User: The target is a bacterial integrase: MLTSKDISDAKKRLNKPEGHHEHDDCIRIAYEWLDAQTITKSIGSRQYALKHMIERWAGRYVSQSDVEVAAELHPCIRGKYPFFNISSRLTEPSTTRLEAIGQAMTHHNRESHQTKDYSRHEDTAR
The starting minibinder is: QSEMELFFQALIRDPRMMQRYFELVAQKKAEYEAQGRGGSAMPRIEREVEAILMEEFRERRRREQ

A model of the two together, with the target as the first chain:
């Protein structure tokens, strides 16, 4: 779980004003979504609706700024929103990643989530 | 399938809608910064842009019927 200190430090490194995120859990949600993706060698050039896919998966509004902070915190993610070194074959993360995140599933946008928008699906058992 | 679901499917699947989304976000950011409000604005900008795109989506659907 990302600590409040880690998040605060990353926001300072990115020079993010206070009004760019609503809750630290929005950053934790974005981090878990990114962590489920397949890492690629090079940064992709296709635009993705990343924040829109993340917030529907998690049932909680997530801003572009939240995704930017989460990417900064992730040890393997490189690039600048929306262009990261993740596969265009997106992996739907398991909802078990959200179980410890209190703000997950508190908004109505989960109703718009569709598994068919993902090419791959994370298995919670290996 | 609700109108909201159809809108977000179109947004995800149509690169021109995503391009317009980013263009509108950039435009709104510049407007807020010019007013000295850029530091508080990103979730509001995103919601405003979605509202604009939703109305354009509704208009297009009405014409196609």
């Amino acid at each position: 779980m990302l600590t409040s200190k880690d998040i605060s430090d990353a926001k300072k490194r990115l020079n993010k004003p206070e009004g760019h995120h609503e809750h630290d859990d929005c950053i934790r949600i974005a981090y878990e979504w990114l962590d489920a993706q397949t890492i690629t060698k090079s940064i992709g050039s296709r635009q993705y609706a990343l924040k829109h896919m993340i917030e529907r998966w998690a049932g909680r509004y997530v801003s572009q700024s939240d995704v930017e902070v989460a990417a900064e915190l992730h040890p393997c993610i490189r690039g600048k929103y929306p262009f990261f070194n993740i596969s265009s074959r997106l992996t739907e993360p398991s909802t078990t990643r959200l179980e410890a995140i209190g703000q997950a599933m508190t908004h109505h946008n989960r109703e718009s989530h569709q598994t068919k928008d993902y090419s791959r699906h994370e298995d919670t058992a290996r | 399938q609700s109108e909201m679901e159809l809108f977000f499917q179109a947004l995800i699947r149509d690169p021109r809608m995503m391009q317009r989304y980013f263009e509108l976000v950039a435009q709104k950011k510049a407007e807020y910064e010019a007013q000295g409000r850029g530091g508080s604005a990103m979730p509001r900008i995103e919601r405003e842009v979605e509202a604009i795109l939703m109305e354009e989506f509704r208009e297009r659907r009405r014409r196609e019927q």

Advisor: Every structure and binding outcome discussed here comes from a prediction model, not from measurement.

User: The first step changes the binder's glycine 39 to glutamate, in a loop, and arginine 47 to glutamate, in helix 3. What happens?

Advisor: The pair is predicted to be severely damaging. Gly39 grazes target Pro17, Gly19 and His20, while Arg47 lies against target Tyr61 and forms a salt bridge with Glu22. The variant has no reliable pose, perhaps because the reversed charge repels Glu22. The starting design remains the parent, the best so far.

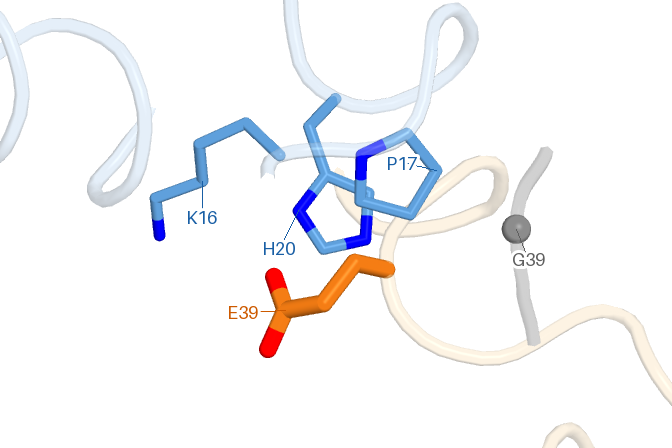
Glycine 39 to glutamate, overlaid on the parent's pose near Lys16, Pro17 and His20, with the old side chain gray, the new orange and target residues blue. Only one of the repeated predictions is pictured each time, with dashes for its possible hydrogen bonds; a bond that most other predictions lack is treated as absent in the text.

User: What about serine 40 to glutamine, in the loop, with proline 43 to tyrosine, in helix 3?

Advisor: This is predicted to be damaging and is dropped. Ser40 skims target Gly19; Pro43 rests on target His20 and Tyr61, hydrogen-bonding to the latter through backbone. The variant cannot be placed confidently, so larger side chains may crowd this spot.

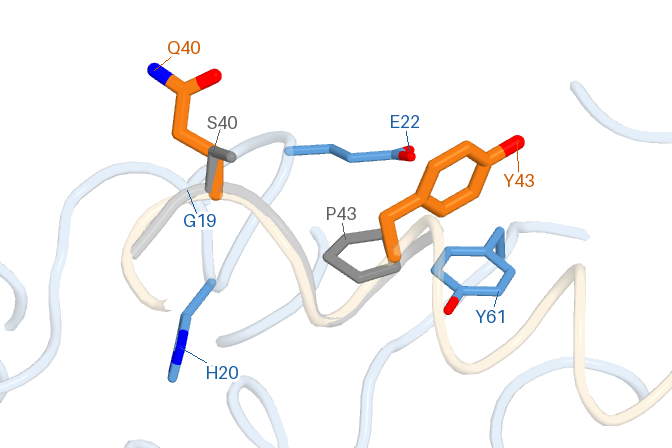
Serine 40 to glutamine and proline 43 to tyrosine, overlaid near Gly19, His20 and Tyr61.

User: And phenylalanine 8 to arginine and leucine 11 to glutamine, in helix 1, plus alanine 41 to serine?

Advisor: These are predicted to be damaging too, so the parent stands. Phe8 and Leu11 cover target His52, with Phe8 also reaching Arg56; Ala41 has no steady partner. No dependable pose emerges, possibly because polar groups replace a hydrophobic patch.

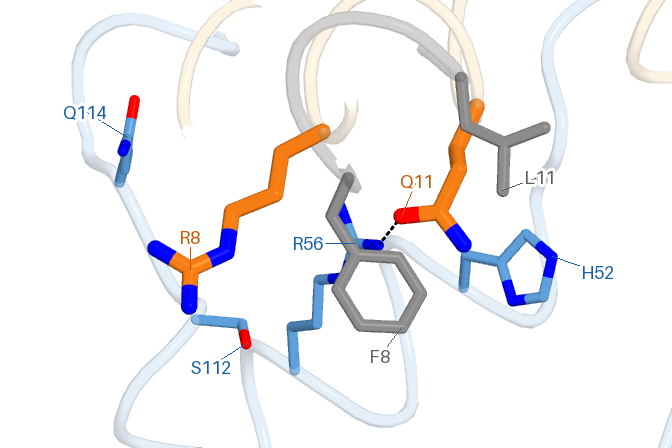
Phenylalanine 8 to arginine and leucine 11 to glutamine, near His52 and Arg56.

User: How about isoleucine 12 to valine, in helix 1, with glycine 39 to asparagine?

Advisor: The pair is predicted to be strongly advantageous and becomes the parent. Val12 keeps isoleucine's contact with target Met53 and trades Arg56 for Asp117, while Asn39 only brushes the target. Binder Glu50 exchanges a hydrogen bond to target His52 for a salt bridge with Arg56. The smaller valine may seat helix 1 better, though neither edit is isolated.

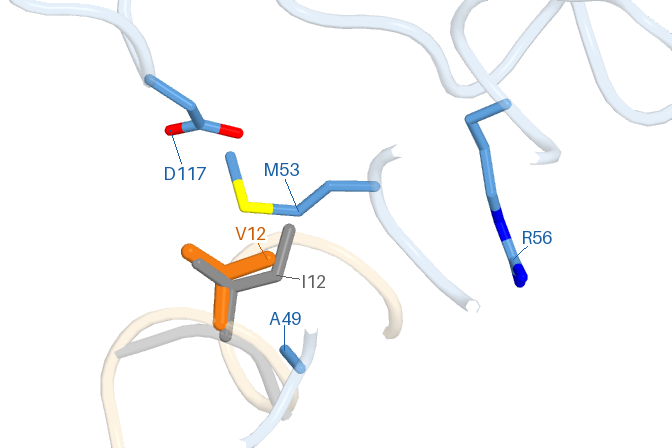
Isoleucine 12 to valine, near Met53, Arg56 and Asp117.

User: Alanine 41 to glycine and glutamate 50 to arginine, both in helix 3?

Advisor: They are predicted to be highly damaging and are discarded. Ala41 only grazes target His20, but Glu50 pairs with target Arg56, which arginine would probably repel. Glycine may also loosen the helix. The resulting pose is uncertain.

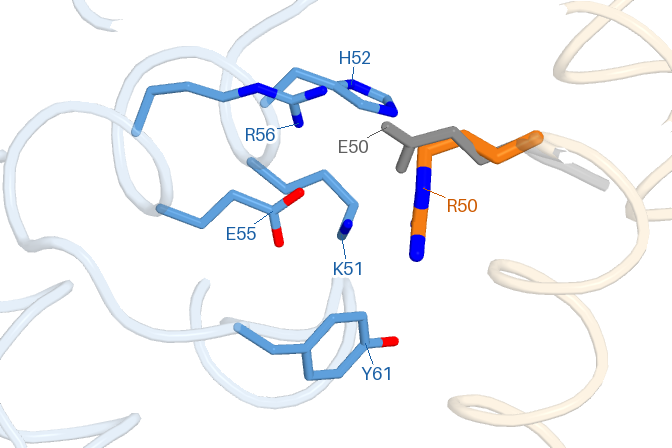
Glutamate 50 to arginine, overlaid near Lys51, Glu55 and Arg56.

User: What if valine 12 to isoleucine accompanies asparagine 39 to serine?

Advisor: That is predicted to be very damaging, so Val12 and Asn39 stay. Ile12 retains target Met53 but loses Asp117, and binder Glu50 leaves target Arg56 for Lys51 and His52. Ser39 gains packing on target Pro17 and a backbone hydrogen bond to His20, so added contacts need not mean a better design.

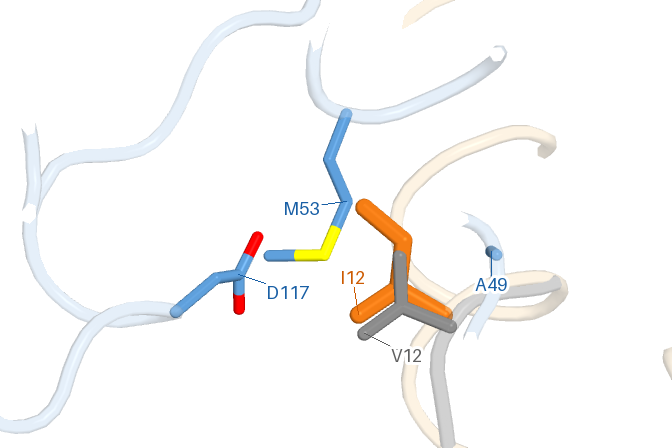
Valine 12 to isoleucine, near Ala49, Met53 and Asp117.

User: Arginine 13 to threonine, in helix 1, and glycine 38 to leucine, in the loop?

Advisor: This step is predicted to be advantageous and gives a new parent. Thr13 gives up a salt bridge with target Asp117 but removes a positive charge near Lys116. Leu38 lies against target Glu18, where glycine had no steady contact. Binder Lys29 gains a salt bridge with Glu18, and binder Ser40 a backbone hydrogen bond with target Pro17. Gripping this target loop plausibly outweighs binder Arg47's lost contacts with target Glu22 and Tyr61.

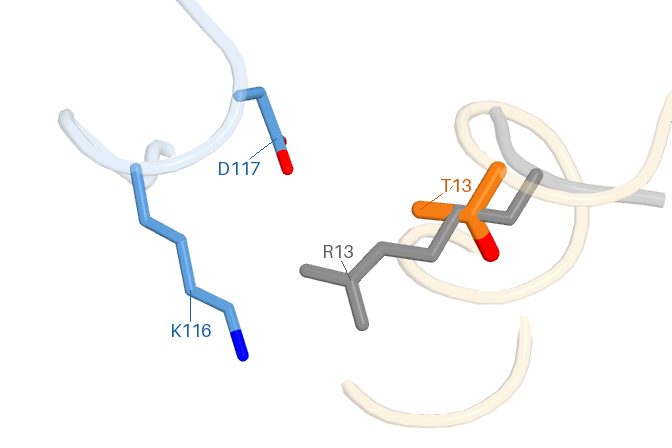
Arginine 13 to threonine, near Lys116 and Asp117.

User: Methionine 4 to tyrosine, in helix 1, with serine 40 to glycine?

Advisor: The pair is predicted to be tolerated, essentially neutral, and is not kept. Unlike methionine, Tyr4 hydrogen-bonds to target Arg56, without evident benefit. Gly40 preserves the bond to target Pro17, which uses only backbone atoms.

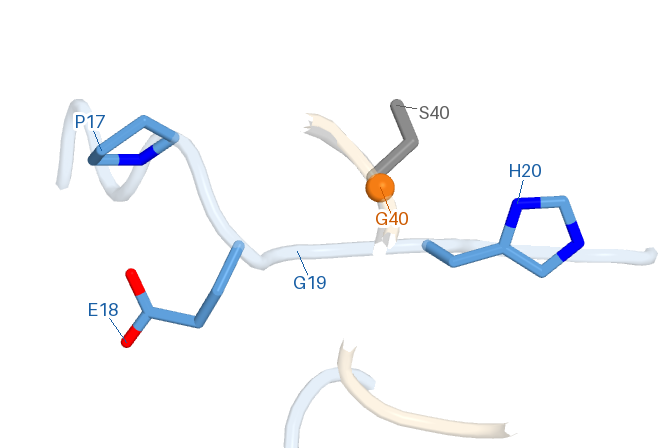
Serine 40 to glycine, near Pro17, Glu18, Gly19 and His20.

User: How does tyrosine 21 to glutamate, in helix 2, fare with alanine 41 to serine?

Advisor: It is predicted to be severely damaging, leaving the parent unchanged. Tyr21 leans on target His52, and Ala41 now bonds backbone to backbone with target Glu18. The model finds no convincing pose; losing the aromatic ring against His52 is a plausible cause.

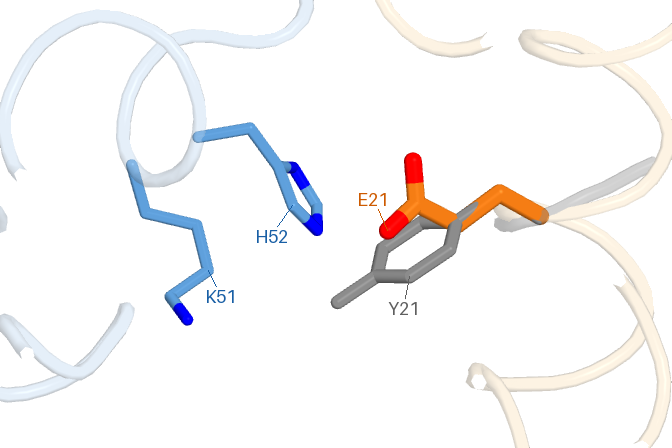
Tyrosine 21 to glutamate, overlaid near Lys51 and His52.

User: Methionine 18 to valine, in helix 2, and asparagine 39 to lysine?

Advisor: Together they are predicted to be damaging and are set aside. Position 18 moves from target Tyr48 and Ala49 to Gln47 and Tyr48, while Lys39 grazes target Pro17 as asparagine does. Leaving Ala49 uncovered may be the cost.

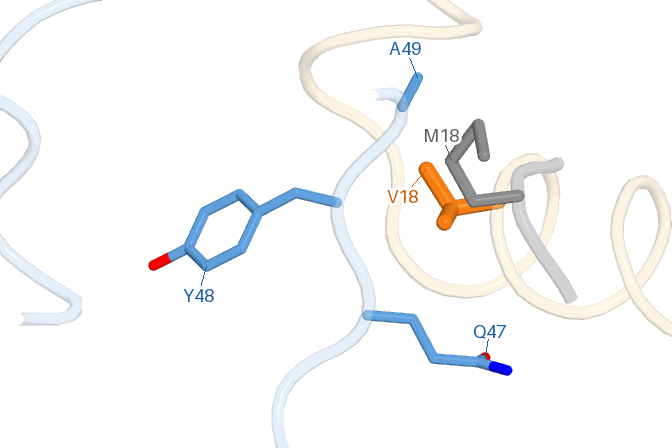
Methionine 18 to valine, near Gln47, Tyr48 and Ala49.

User: What of leucine 11 to valine, phenylalanine 22 to leucine, in helix 2, and leucine 38 to glutamate?

Advisor: The trio is predicted to be highly damaging and is dropped, with no trustworthy pose. Smaller side chains may weaken Leu11's packing on target His52 and Phe22's on target Gln47, Tyr81 and Pro82. Glu38 would also put a negative charge beside target Glu18.

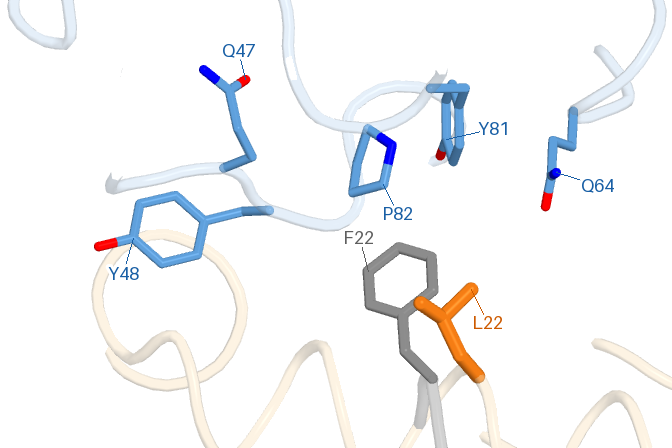
Phenylalanine 22 to leucine, near Gln47, Tyr81 and Pro82.

User: Leucine 11 to methionine with glutamate 46 to glutamine, in helix 3?

Advisor: These conservative edits are predicted to be very damaging, and neither is kept. Glu46 forms a salt bridge with target Lys51 and hydrogen bonds to Tyr61 and the Gln64 backbone. Losing its charge may explain why no firm pose remains, though Met11 could also disturb packing on target His52.

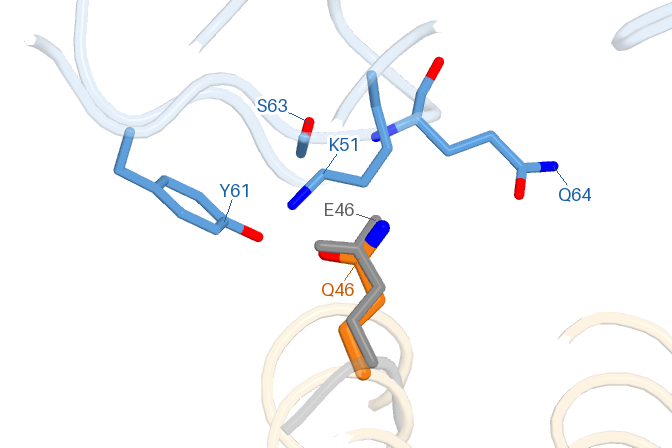
Glutamate 46 to glutamine, overlaid near Lys51, Tyr61 and Gln64.

User: Glutamine 19 to histidine, in helix 2, leucine 38 to histidine and glutamate 50 to aspartate?

Advisor: The combination is predicted to be strongly damaging, so the parent holds. Asp50 keeps the hydrogen bond to target His52 that Glu50 makes in this parent, but neither new histidine touches the target steadily. The pose shifts, and binder Leu38's and Lys29's contacts with target Glu18 disappear, which may explain the decline.

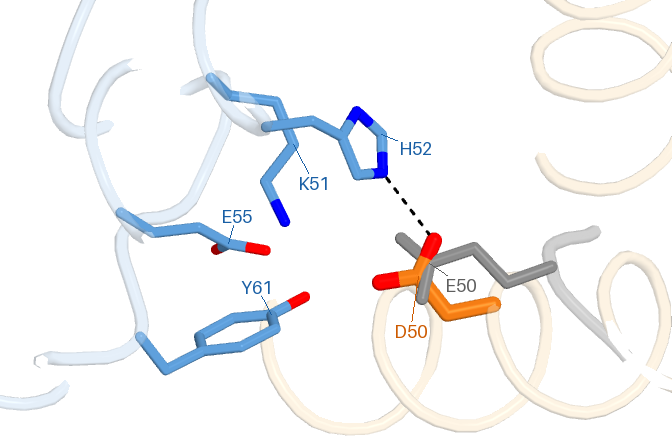
Glutamate 50 to aspartate, near Lys51, His52 and Glu55.

User: Within helix 3, methionine 42 to asparagine, proline 43 to asparagine and glutamate 50 to tyrosine?

Advisor: They are predicted to be severely damaging and are discarded. Met42 nestles against target Glu18 and Gln64, Pro43 against His20, and Glu50 bonds to His52. The variant's placement is unreliable, perhaps because all three contacts are disturbed at once.

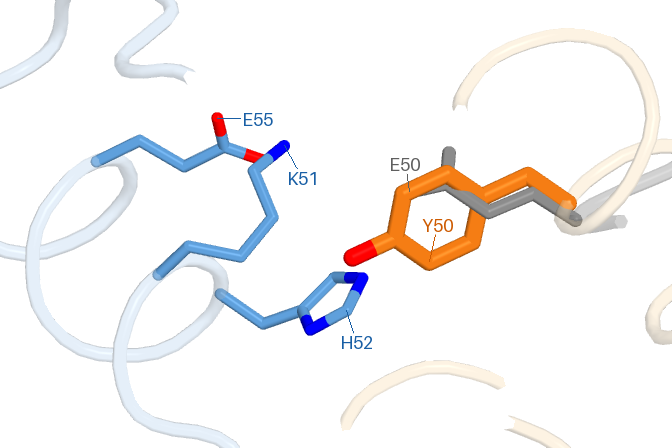
Glutamate 50 to tyrosine, overlaid near Lys51, His52 and Glu55.

User: Valine 12 to isoleucine with leucine 38 to serine?

Advisor: This is predicted to be highly damaging, and the parent stays. Ile12 keeps target Met53 and swaps Asp117 for Ala49. Ser38 merely brushes target His20, while binder Lys29 and Ser40 release target Glu18 and Pro17. Binder Arg47 regains its original partners, apparently without compensating.

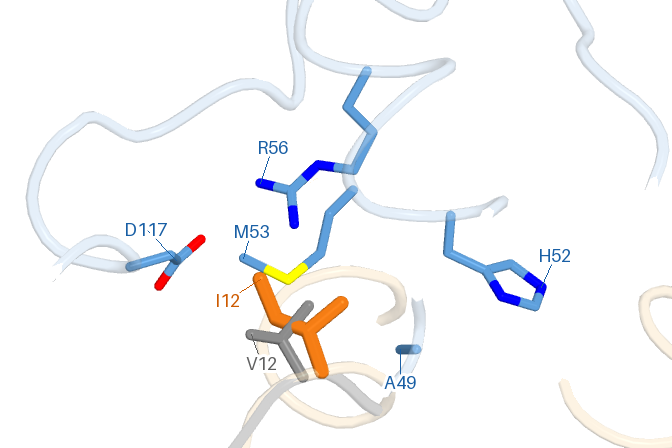
Valine 12 to isoleucine, near Ala49, Met53 and Asp117.

User: And phenylalanine 8 to leucine, methionine 18 to valine and asparagine 39 to lysine?

Advisor: The trio is predicted to be advantageous and becomes the parent. Leu8 replaces phenylalanine's packing on target His52 and Arg56 with a backbone hydrogen bond to Arg56. Val18 touches target Gln47, and Lys39 still skims Pro17. Those two edits without Leu8 are predicted to be damaging, so Leu8 makes the difference here. It may let helix 1 resettle, since binder Val12 leaves target Asp117 and covers the Ala49 that Val18 vacates.

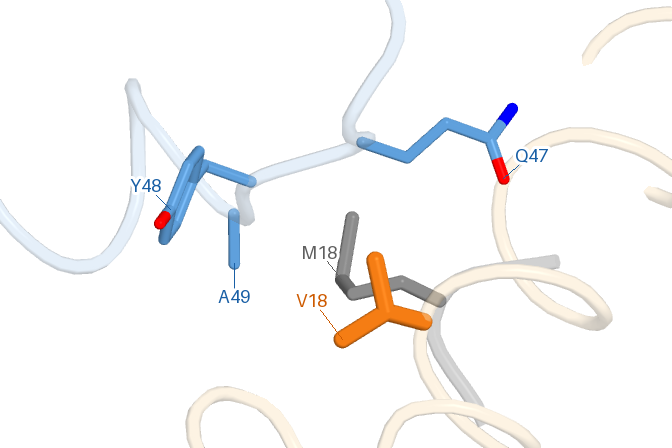
Methionine 18 to valine, near Gln47, Tyr48 and Ala49.

User: Which design is best overall?

Advisor: That last parent, carrying Leu8, Val12, Thr13, Val18, Leu38 and Lys39, is predicted to be far better than the start, with a confidently modelled interface: QSEMELFLQALVTDPRMVQRYFELVAQKKAEYEAQGRLKSAMPRIEREVEAILMEEFRERRRREQ

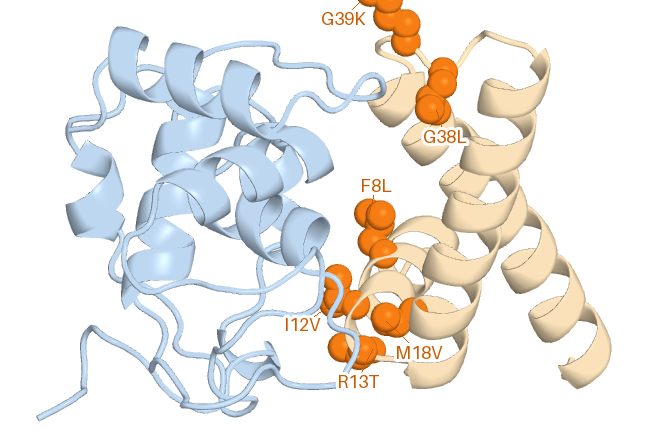
The final complex, target pale blue and binder pale orange, with side chains that differ from the start as orange spheres.

User: What does this target want from a binder?

Advisor: The predictions favor compact hydrophobic residues at binder positions 8 and 12, with valine against target Ala49 and Met53. They favor Leu11 and aromatic Tyr21 around target His52, and aromatic Phe22 against target Gln47, Tyr81 and Pro82.

The target loop from Pro17 to His20 appears best held by binder Leu38, positively charged Lys29, Met42, Pro43 and backbone bonds from positions 40 to 42. Acidic binder Glu46 suits target Lys51, and Glu50 suits His52.

The predictions argue against isoleucine at binder position 12, polar replacements at 8, 11, 21 or 38, and removing the negative charge at 46 or 50. Since these edits come in groups, most single-position preferences remain inferences.